Researcher: The target is an orphan protein from Pseudoalteromonas, possibly just one domain of it: MKKFLPLLFLFSVPVYAEDVFFTSDKASSQFEFNTRCWAYAQIAEEPESVVDYYKNKARKEKFTEFQEGLNVGYASGFIKSGSMLLEISKTEAAQLVFNSTCKK

The starting antibody Fv, numbered sequentially along its heavy (H:) and light (L:) chains, is: VH: QVQLVESGGGLIQPGGSLRLSCAASGFTVDSYYMSWVRQAPGKGLEWVSVISPFGGTYYADSVKGRFTISRDNSKNTLYLQMNSLRAEDTAVYYCARSAMASFRFRYWGQGTLVTVSS VL: QSALTQPPSASGSPGQSVTISCTGTSSNIGGGDDVSWYQQHPGKAPKLMIYEVSKRASGVPDRFSGSKSGNTASLTVSGLQAEDEADYYCSSLDNSLNTVVFGGGTKLTVL

The predicted pose of the binder on its target:
Amino acid sequence: MKKFLPLLFLFSVPVYAEDVFFTSDKASSQFEFNTRCWAYAQIAEEPESVVDYYKNKARKEKFTEFQEGLNVGYASGFIKSGSMLLEISKTEAAQLVFNSTCKK
Amino acid sequence: QVQLVESGGGLIQPGGSLRLSCAASGFTVDSYYMSWVRQAPGKGLEWVSVISPFGGTYYADSVKGRFTISRDNSKNTLYLQMNSLRAEDTAVYYCARSAMASFRFRYWGQGTLVTVSS
Amino acid sequence: QSALTQPPSASGSPGQSVTISCTGTSSNIGGGDDVSWYQQHPGKAPKLMIYEVSKRASGVPDRFSGSKSGNTASLTVSGLQAEDEADYYCSSLDNSLNTVVFGGGTKLTVL
Repeated sequence: MKKFLPLLFLFSVPVYAEDVFFTSDKASSQFEFNTRCWAYAQIAEEPESVVDYYKNKARKEKFTEFQEGLNVGYASGFIKSGSMLLEISKTEAAQLVFNSTCKK
Repeated sequence: QVQLVESGGGLIQPGGSLRLSCAASGFTVDSYYMSWVRQAPGKGLEWVSVISPFGGTYYADSVKGRFTISRDNSKNTLYLQMNSLRAEDTAVYYCARSAMASFRFRYWGQGTLVTVSS
Repeated sequence: QSALTQPPSASGSPGQSVTISCTGTSSNIGGGDDVSWYQQHPGKAPKLMIYEVSKRASGVPDRFSGSKSGNTASLTVSGLQAEDEADYYCSSLDNSLNTVVFGGGTKLTVL
């Protein structure tokens, strides 16, 4: 028999889901971190100098164009999923992720 | 300040070839999706081609196999090689920058006119 | 042939509101939120006004607004001013073509 969450939990889930979702992107290397932050900054419409900063940091690491494309694709998919889950624009979702993950 | 400047347009006969250039400043061309969009005289806008930051290229069906998008990062310049030109390729060609995967074109060049006529 | 259908013209007097429609299909307007609007003055490049259906681009006055319902997007220009006289184009991502498609354009005249 499946257990159901209390009604109180259901009213709180959107707030908790937003916090957990946008803080759960854990890059495992500097290349992954900088490449994903490059994508987040671009989608969030951060200044060009910020976008270029993360792109340049990522490309100082040893990588292939395939690995770069995978991490850009990961970031784009992560933002699309967050946008759908939280019912916000992709620009807003990227702003949340960038501010929580890349700025600090 | 973001700026895009196209050049290389002109008059060409059907079957001819032409290479367009788009010089970029204020950002690096391999940091963003870069597109060519064209507008036939008195007509609307038509997307032509895009190059991704990681080198993937995509084309509208109307130009596939005839046009090639490329870039030279050392010159910060986007290119469109146009081969086997047809009268219906007559248009003002714009280069445009978009954010990844959005195809919202926030920055445009001034355009360069290509006329394909006998 | 434009993939998105716009009226060829629209008009209004200064201070009035005008709405321009953009009708597509479930594969484009109806299929997602990658809908944009561009303003083009004669001899000039297009300028992004609205993106993601309803978000104003930086520097665009709040009298420009966007919306959509089903397969139809709308651009509304309120408080019409002389400088709003231009051509207006909608665009959308098309999931079946994996490309961006544009409307045929609407010439807005300020009377």

Modeller: Every structure and binding outcome here is computed from models of the complex, not measured.

Researcher: Are H:Phe27Leu, H:Asp30Glu, H:Phe54Leu and H:Arg104Leu together likely to make the binder stickier?

Modeller: No, likely far less sticky, so the start remains the working design. Originally, H:Phe27 rests against the target's Glu48, H:Asp30 forms salt bridges with Lys55 and Arg59, and H:Phe54 lies on Gly69 and Val72. H:Arg104 pairs with Glu45 and hydrogen-bonds to Thr91. The mutant has no reliable placement on the target, and no single change can be blamed.

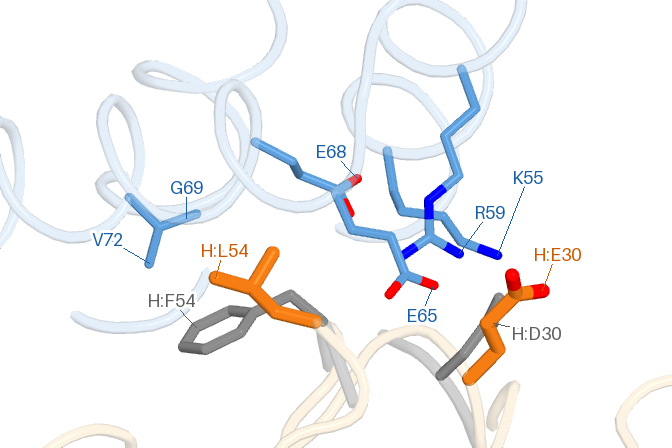
H:Phe54Leu and H:Asp30Glu laid onto the earlier pose near Lys55, Arg59, Gly69 and Val72, with old side chains gray, new ones orange and target residues blue. These views use one predicted model apiece and draw its polar contacts as dashes; the discussion ignores those that don't recur across predictions.

Researcher: How does H:Thr28Glu fare against the working design?

Modeller: It is predicted to fare better, and becomes the working design. In CDR-H1, threonine hydrogen-bonds to Asp52 and Lys55 on a target helix. Glutamate forms a salt bridge with Lys55 and reaches Asn56 for a hydrogen bond, while its backbone bonds to Asp52. Those gains apparently outweigh placing a negative charge near Asp52.

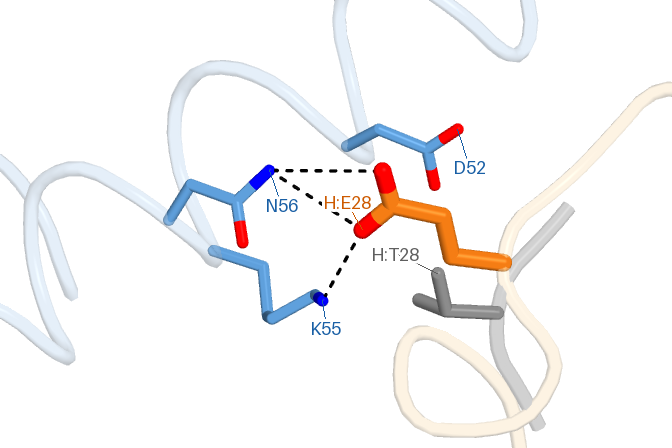
H:Thr28Glu with target Asp52, Lys55 and Asn56.

Researcher: A colleague thinks L:Asp34Asn binds more poorly than the working design. Is that so?

Modeller: No, predicted binding is comparable, and the change is not kept. This CDR-L1 aspartate forms a salt bridge with the target's Lys90, whereas asparagine makes no lasting contact. The bridge seems to add little, perhaps because pairing charges barely repays the cost of stripping away their water.

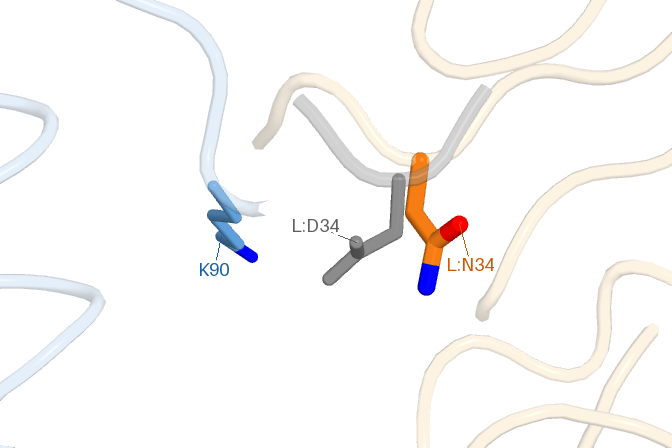
L:Asp34Asn with target Lys90.

Researcher: Describe the change in predicted affinity from H:Tyr32Thr.

Modeller: Predicted affinity falls sharply, so tyrosine stays. Its ring in CDR-H1 nestles against the target's Gln42, Glu48 and Val51. With threonine, the complex has no dependable pose. A short, branched side chain probably cannot span that surface, which suggests the ring is an anchor.

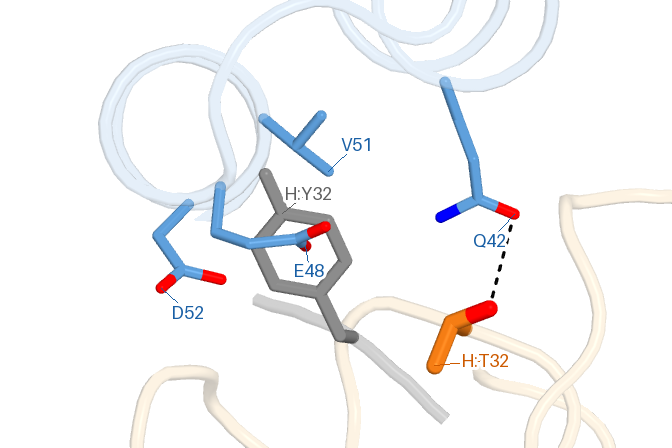
H:Tyr32Thr with target Gln42, Glu48, Val51 and Asp52.

Researcher: Does H:Glu28Ala make the association less stable?

Modeller: Yes, the modelled association becomes less stable, and glutamate is retained. Alanine only grazes the target's Asp52 and Lys55, giving up the salt bridge and the hydrogen bond to Asn56. Since glutamate beats both threonine and alanine, its reach and charge probably matter here.

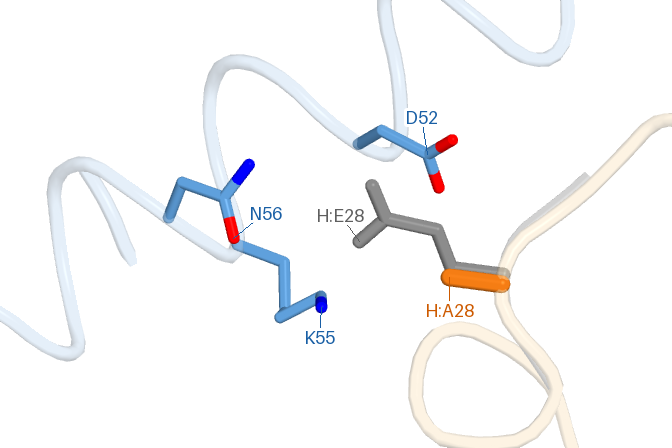
H:Glu28Ala with target Asp52, Lys55 and Asn56.

Researcher: Is H:Tyr107Asn likely to make the binder stickier?

Modeller: No, predicted binding is unchanged, as is the working design. This tyrosine at the end of CDR-H3 just brushes the target's Glu48, and asparagine has no persistent contact. Unlike H:Tyr32, this ring seems to have little to lose.

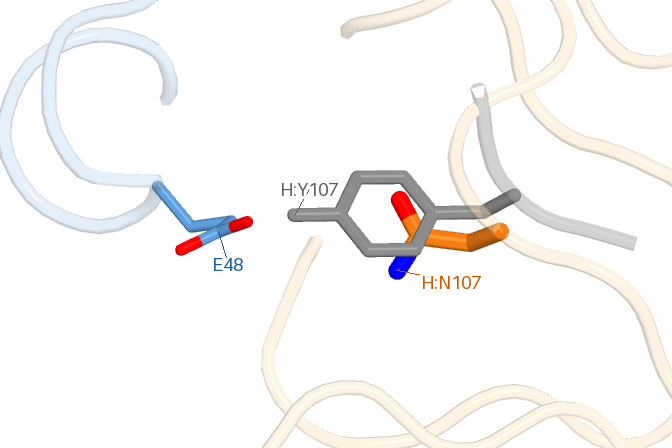
H:Tyr107Asn with target Glu48.

Researcher: How does the H:Gly26Glu mutant fare?

Modeller: About equally in the predictions, so it is not carried forward. Glycine and glutamate alike make only glancing contact with the target's Glu48. At this edge of CDR-H1, the added acid finds no positive partner, unlike the one at H:28.

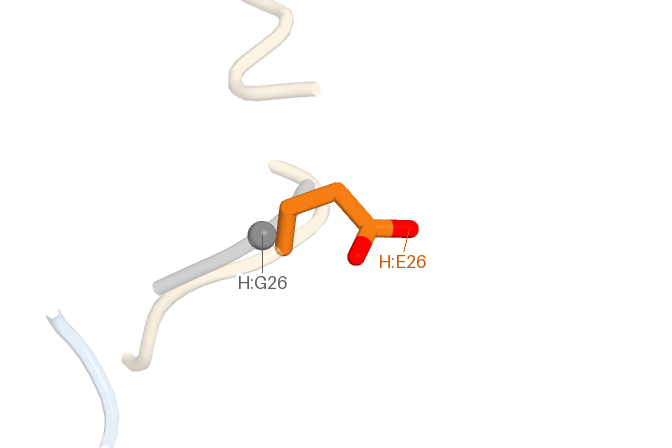
H:Gly26Glu, with no target residue close enough to be drawn.

Researcher: Is my colleague right that H:Phe27Tyr with L:Lys55Tyr binds more poorly?

Modeller: No, it is predicted to bind more strongly, and both changes enter the working design. H:Tyr27 leans on the target's Glu48 just as phenylalanine does. In CDR-L2, L:Lys55 has a salt bridge with Glu92, which tyrosine trades for contact with Ser89 in a target loop and a hydrogen bond to its backbone. The backbone of H:Ala101 also gains a hydrogen bond to Lys90. A closer fit around that loop may explain the gain, but neither change is tested alone.

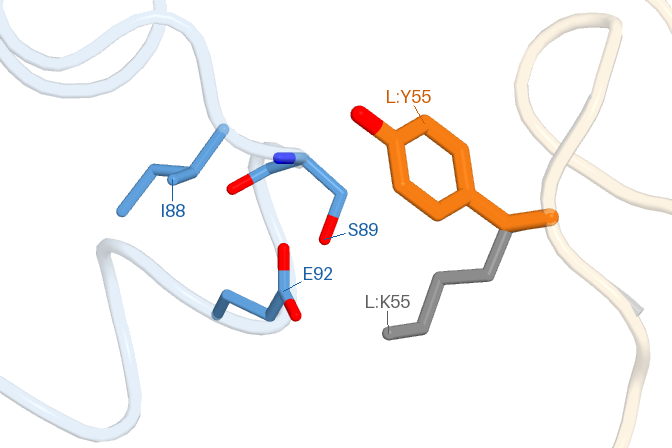
L:Lys55Tyr with target Ile88, Ser89 and Glu92.

Researcher: What happens to predicted affinity with H:Phe54Gln?

Modeller: Predicted affinity rises, and glutamine joins the working design. At this stage the CDR-H2 phenylalanine touches the target's Trp38, Glu65, Glu68 and Val72. Glutamine gives up Trp38 and Val72, but stays against both glutamates and hydrogen-bonds to Glu68. A neutral amide that can donate a hydrogen bond plausibly suits this acidic helix face better than a greasy ring.

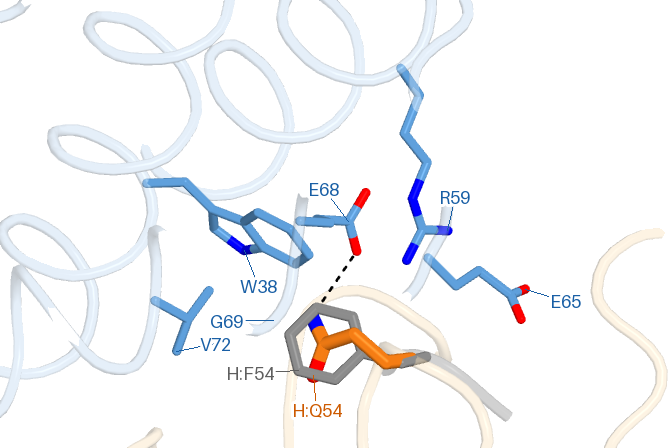
H:Phe54Gln with target Trp38, Glu65, Glu68 and Val72.

Researcher: Do H:Arg104Ala and L:Glu52Ser together make the association less stable?

Modeller: Yes, it is predicted to be less stable, and neither is kept. H:Arg104 in CDR-H3 supplies a salt bridge to the target's Glu45 and a hydrogen bond to Thr91. L:Glu52 in CDR-L2 fits against Ser89 and Lys90 and hydrogen-bonds to the Lys90 backbone. Neither short replacement holds a contact, though the loss cannot be divided between them.

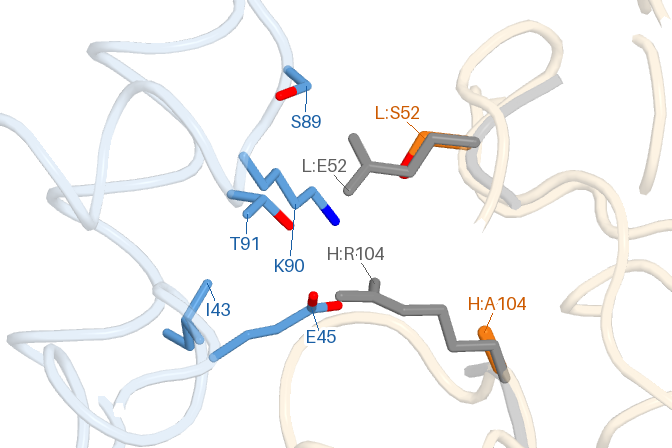
L:Glu52Ser and H:Arg104Ala with target Glu45, Ser89, Lys90 and Thr91.

Researcher: Are H:Tyr33Glu, H:Ala99Phe, H:Ser102Asp and L:Asn28Asp together likely to make the binder stickier?

Modeller: Yes, likely stickier, and the working design takes all four. In CDR-H3, H:Ala99 touches the target's Gln42, whereas phenylalanine settles on hydrophobic Ile43. H:Ser102 has no regular partner, but aspartate forms a salt bridge with Lys90. H:Ala101 now rests against that lysine too, while H:Met100 loses its backbone hydrogen bond to Gln42.

H:Glu33 skims Gln42, where tyrosine has no stable contact, and L:28 stays out of contact either way. The CDR-H3 changes look the likeliest contributors, but none is isolated.

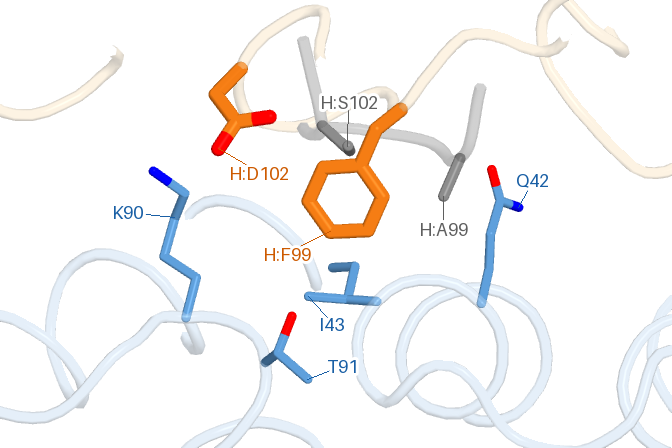
H:Ala99Phe and H:Ser102Asp with target Gln42, Ile43, Lys90 and Thr91.

Researcher: How does L:Glu52Val fare against the working design?

Modeller: It is predicted to fare far worse and is set aside. Valine loses glutamate's contacts with the target's Ser89 and Lys90, including the backbone hydrogen bond. H:Phe99 gains contact with Gln42, but H:Gln54 slips from Glu65 and H:Ala101 from Lys90. This single change suggests that the long polar side chain helps seat the whole binder.

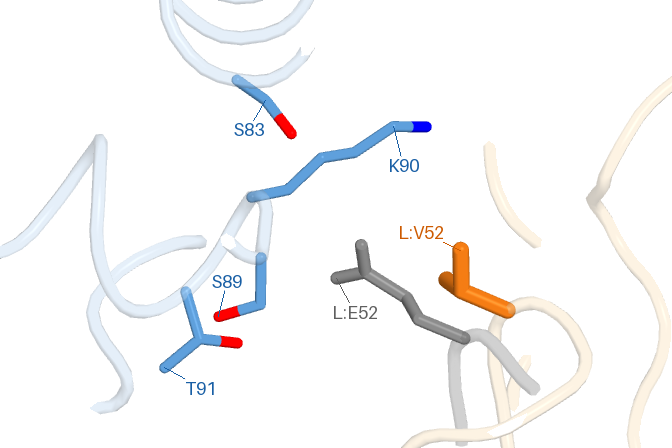
L:Glu52Val with target Ser83, Ser89, Lys90 and Thr91.

Researcher: My colleague suspects L:Asp34Arg binds more poorly. Do you agree?

Modeller: Yes, predicted binding is weaker, so aspartate stays. Arginine replaces the salt bridge to the target's Lys90 with a like charge beside it. H:Ala101 also loses touch with Lys90, and H:Gln54 with Glu65. Neutral asparagine is tolerated in an earlier design, so repulsion or bulk is a likelier cause than the missing bridge.

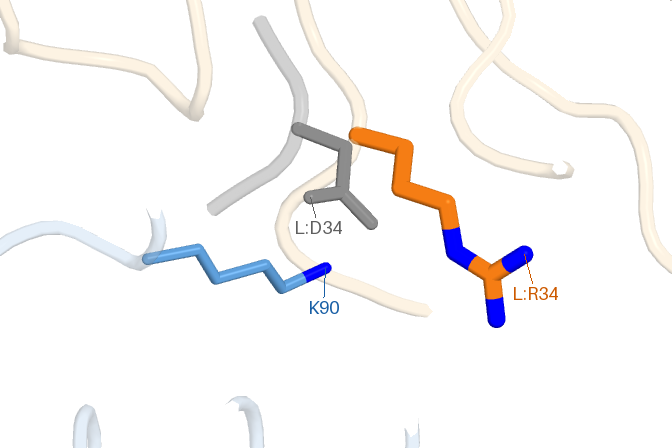
L:Asp34Arg with target Lys90.

Researcher: Describe the effect of L:Tyr55His on predicted affinity.

Modeller: Predicted affinity holds steady, and the working design keeps tyrosine. Histidine still lies against the target's Ser89 but lacks the hydrogen bond to its backbone, and H:Arg106 loses its salt bridge with Glu45. Neither bond seems essential, and a ring against Ser89 may be enough.

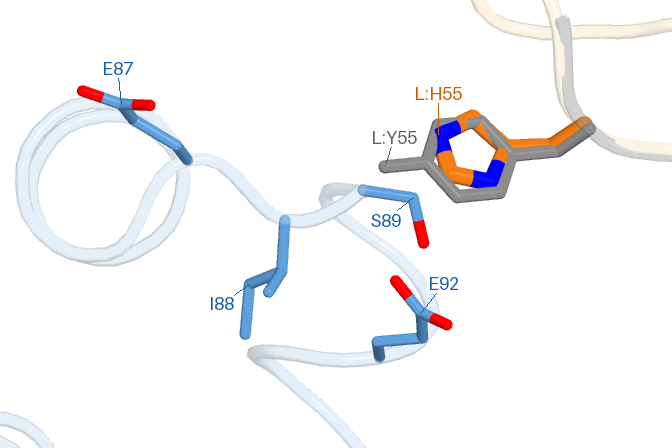
L:Tyr55His with target Glu87, Ile88, Ser89 and Glu92.

Researcher: Does H:Tyr107Lys make the association less stable?

Modeller: No, modelled stability is about the same, and the change is not adopted. Like tyrosine, lysine only brushes the target's Glu48, and it forms no salt bridge. H:Ala101 loses contact with Lys90 at no evident cost. An opposite charge nearby seems not to help unless it actually pairs.

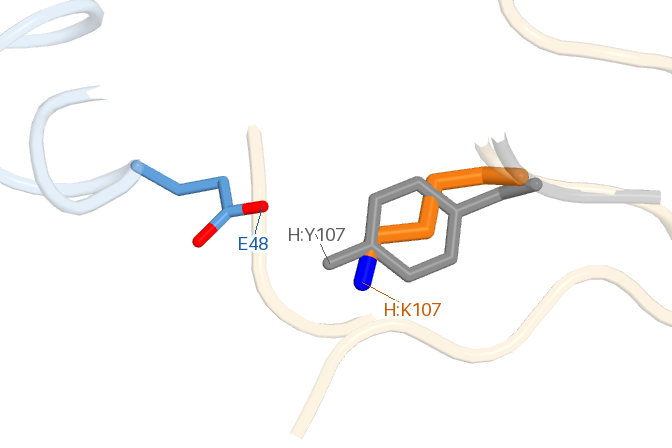
H:Tyr107Lys with target Glu48.

Researcher: Is H:Gln54Arg likely to make the binder stickier?

Modeller: No, likely much less sticky, so glutamine remains. Arginine touches the target's Glu65 and Glu68 without a salt bridge to either, and loses glutamine's hydrogen bond to Glu68 and contact with Gly69.

Elsewhere, H:Tyr32 gains a hydrogen bond to Glu48 and H:Met100 regains its backbone bond to Gln42. However, close contact is lost between H:Arg97 and Glu48, H:Met100 and Ile43, and H:Ala101 and Lys90. The longer side chain may shift the binder, despite its seemingly suitable charge.

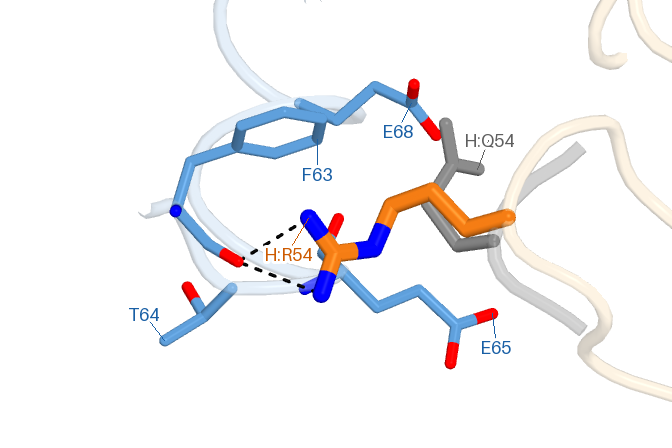
H:Gln54Arg with target Phe63, Thr64, Glu65 and Glu68, the old binder laid onto the new pose.

Researcher: How does H:Glu33Arg with H:Tyr107Phe fare?

Modeller: Far worse in the predictions, and neither is kept. H:Glu33 and H:Tyr107 only graze the target's Gln42 and Glu48, respectively, yet the mutant has no trustworthy pose. Those light contacts do not explain it. Because H:107 tolerates asparagine and lysine, the charge reversal at H:33 is the stronger suspect, though it is not tested alone.

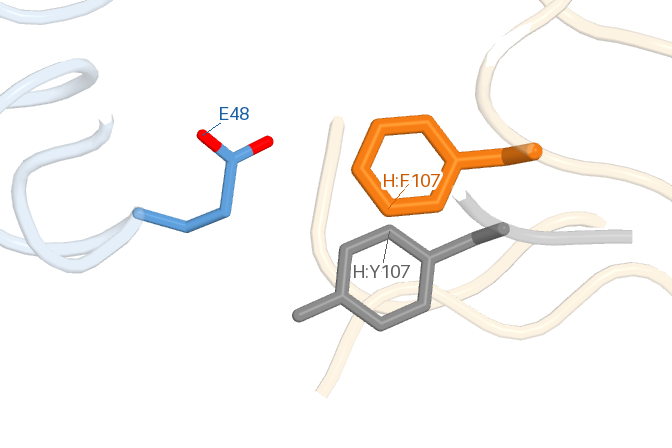
H:Tyr107Phe with target Glu48.

Researcher: Which design is best overall?

Modeller: The working design, which has a confidently modelled interface and is predicted to bind far better than the start. It carries H:Phe27Tyr, H:Thr28Glu, H:Tyr33Glu, H:Phe54Gln, H:Ala99Phe, H:Ser102Asp, L:Asn28Asp and L:Lys55Tyr.

Its sequence is: VH: QVQLVESGGGLIQPGGSLRLSCAASGYEVDSYEMSWVRQAPGKGLEWVSVISPQGGTYYADSVKGRFTISRDNSKNTLYLQMNSLRAEDTAVYYCARSFMADFRFRYWGQGTLVTVSS VL: QSALTQPPSASGSPGQSVTISCTGTSSDIGGGDDVSWYQQHPGKAPKLMIYEVSYRASGVPDRFSGSKSGNTASLTVSGLQAEDEADYYCSSLDNSLNTVVFGGGTKLTVL

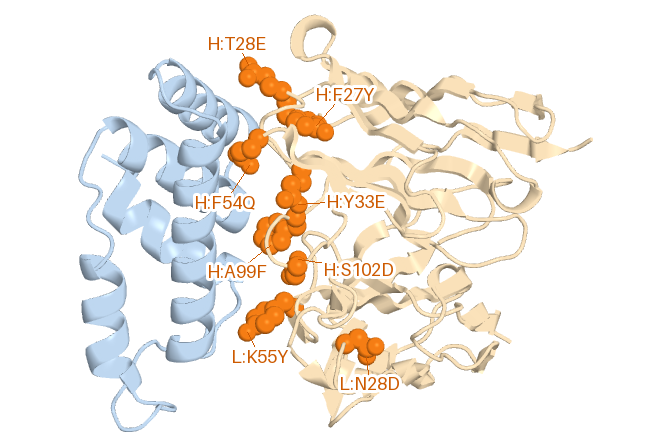
The whole final complex, with the target pale blue, the binder pale orange and side chains that differ from the start as orange spheres.

Researcher: What does this target want from a binder?

Modeller: The predictions favor an aromatic ring at H:32 against Gln42, Glu48 and Val51, a long acid at H:28 reaching Lys55 and Asn56, and a neutral amide at H:54 beside Glu68. Around Ser89 and Lys90, they favor glutamate at L:52, with either tyrosine or histidine at L:55.

Support is less direct for a hydrophobic ring at H:99 on Ile43, acids at H:102 and H:30 facing Lys90 and the Lys55–Arg59 patch, and arginine at H:104 facing Glu45, since these are changed only in groups. H:26 and H:107 offer little with the residues tried.

The predictions argue against shortening H:28, H:32 or L:52, and against arginine at L:34, H:54 and possibly H:33. They favor charges that reach a partner and fit the space, rather than those that merely match the neighborhood.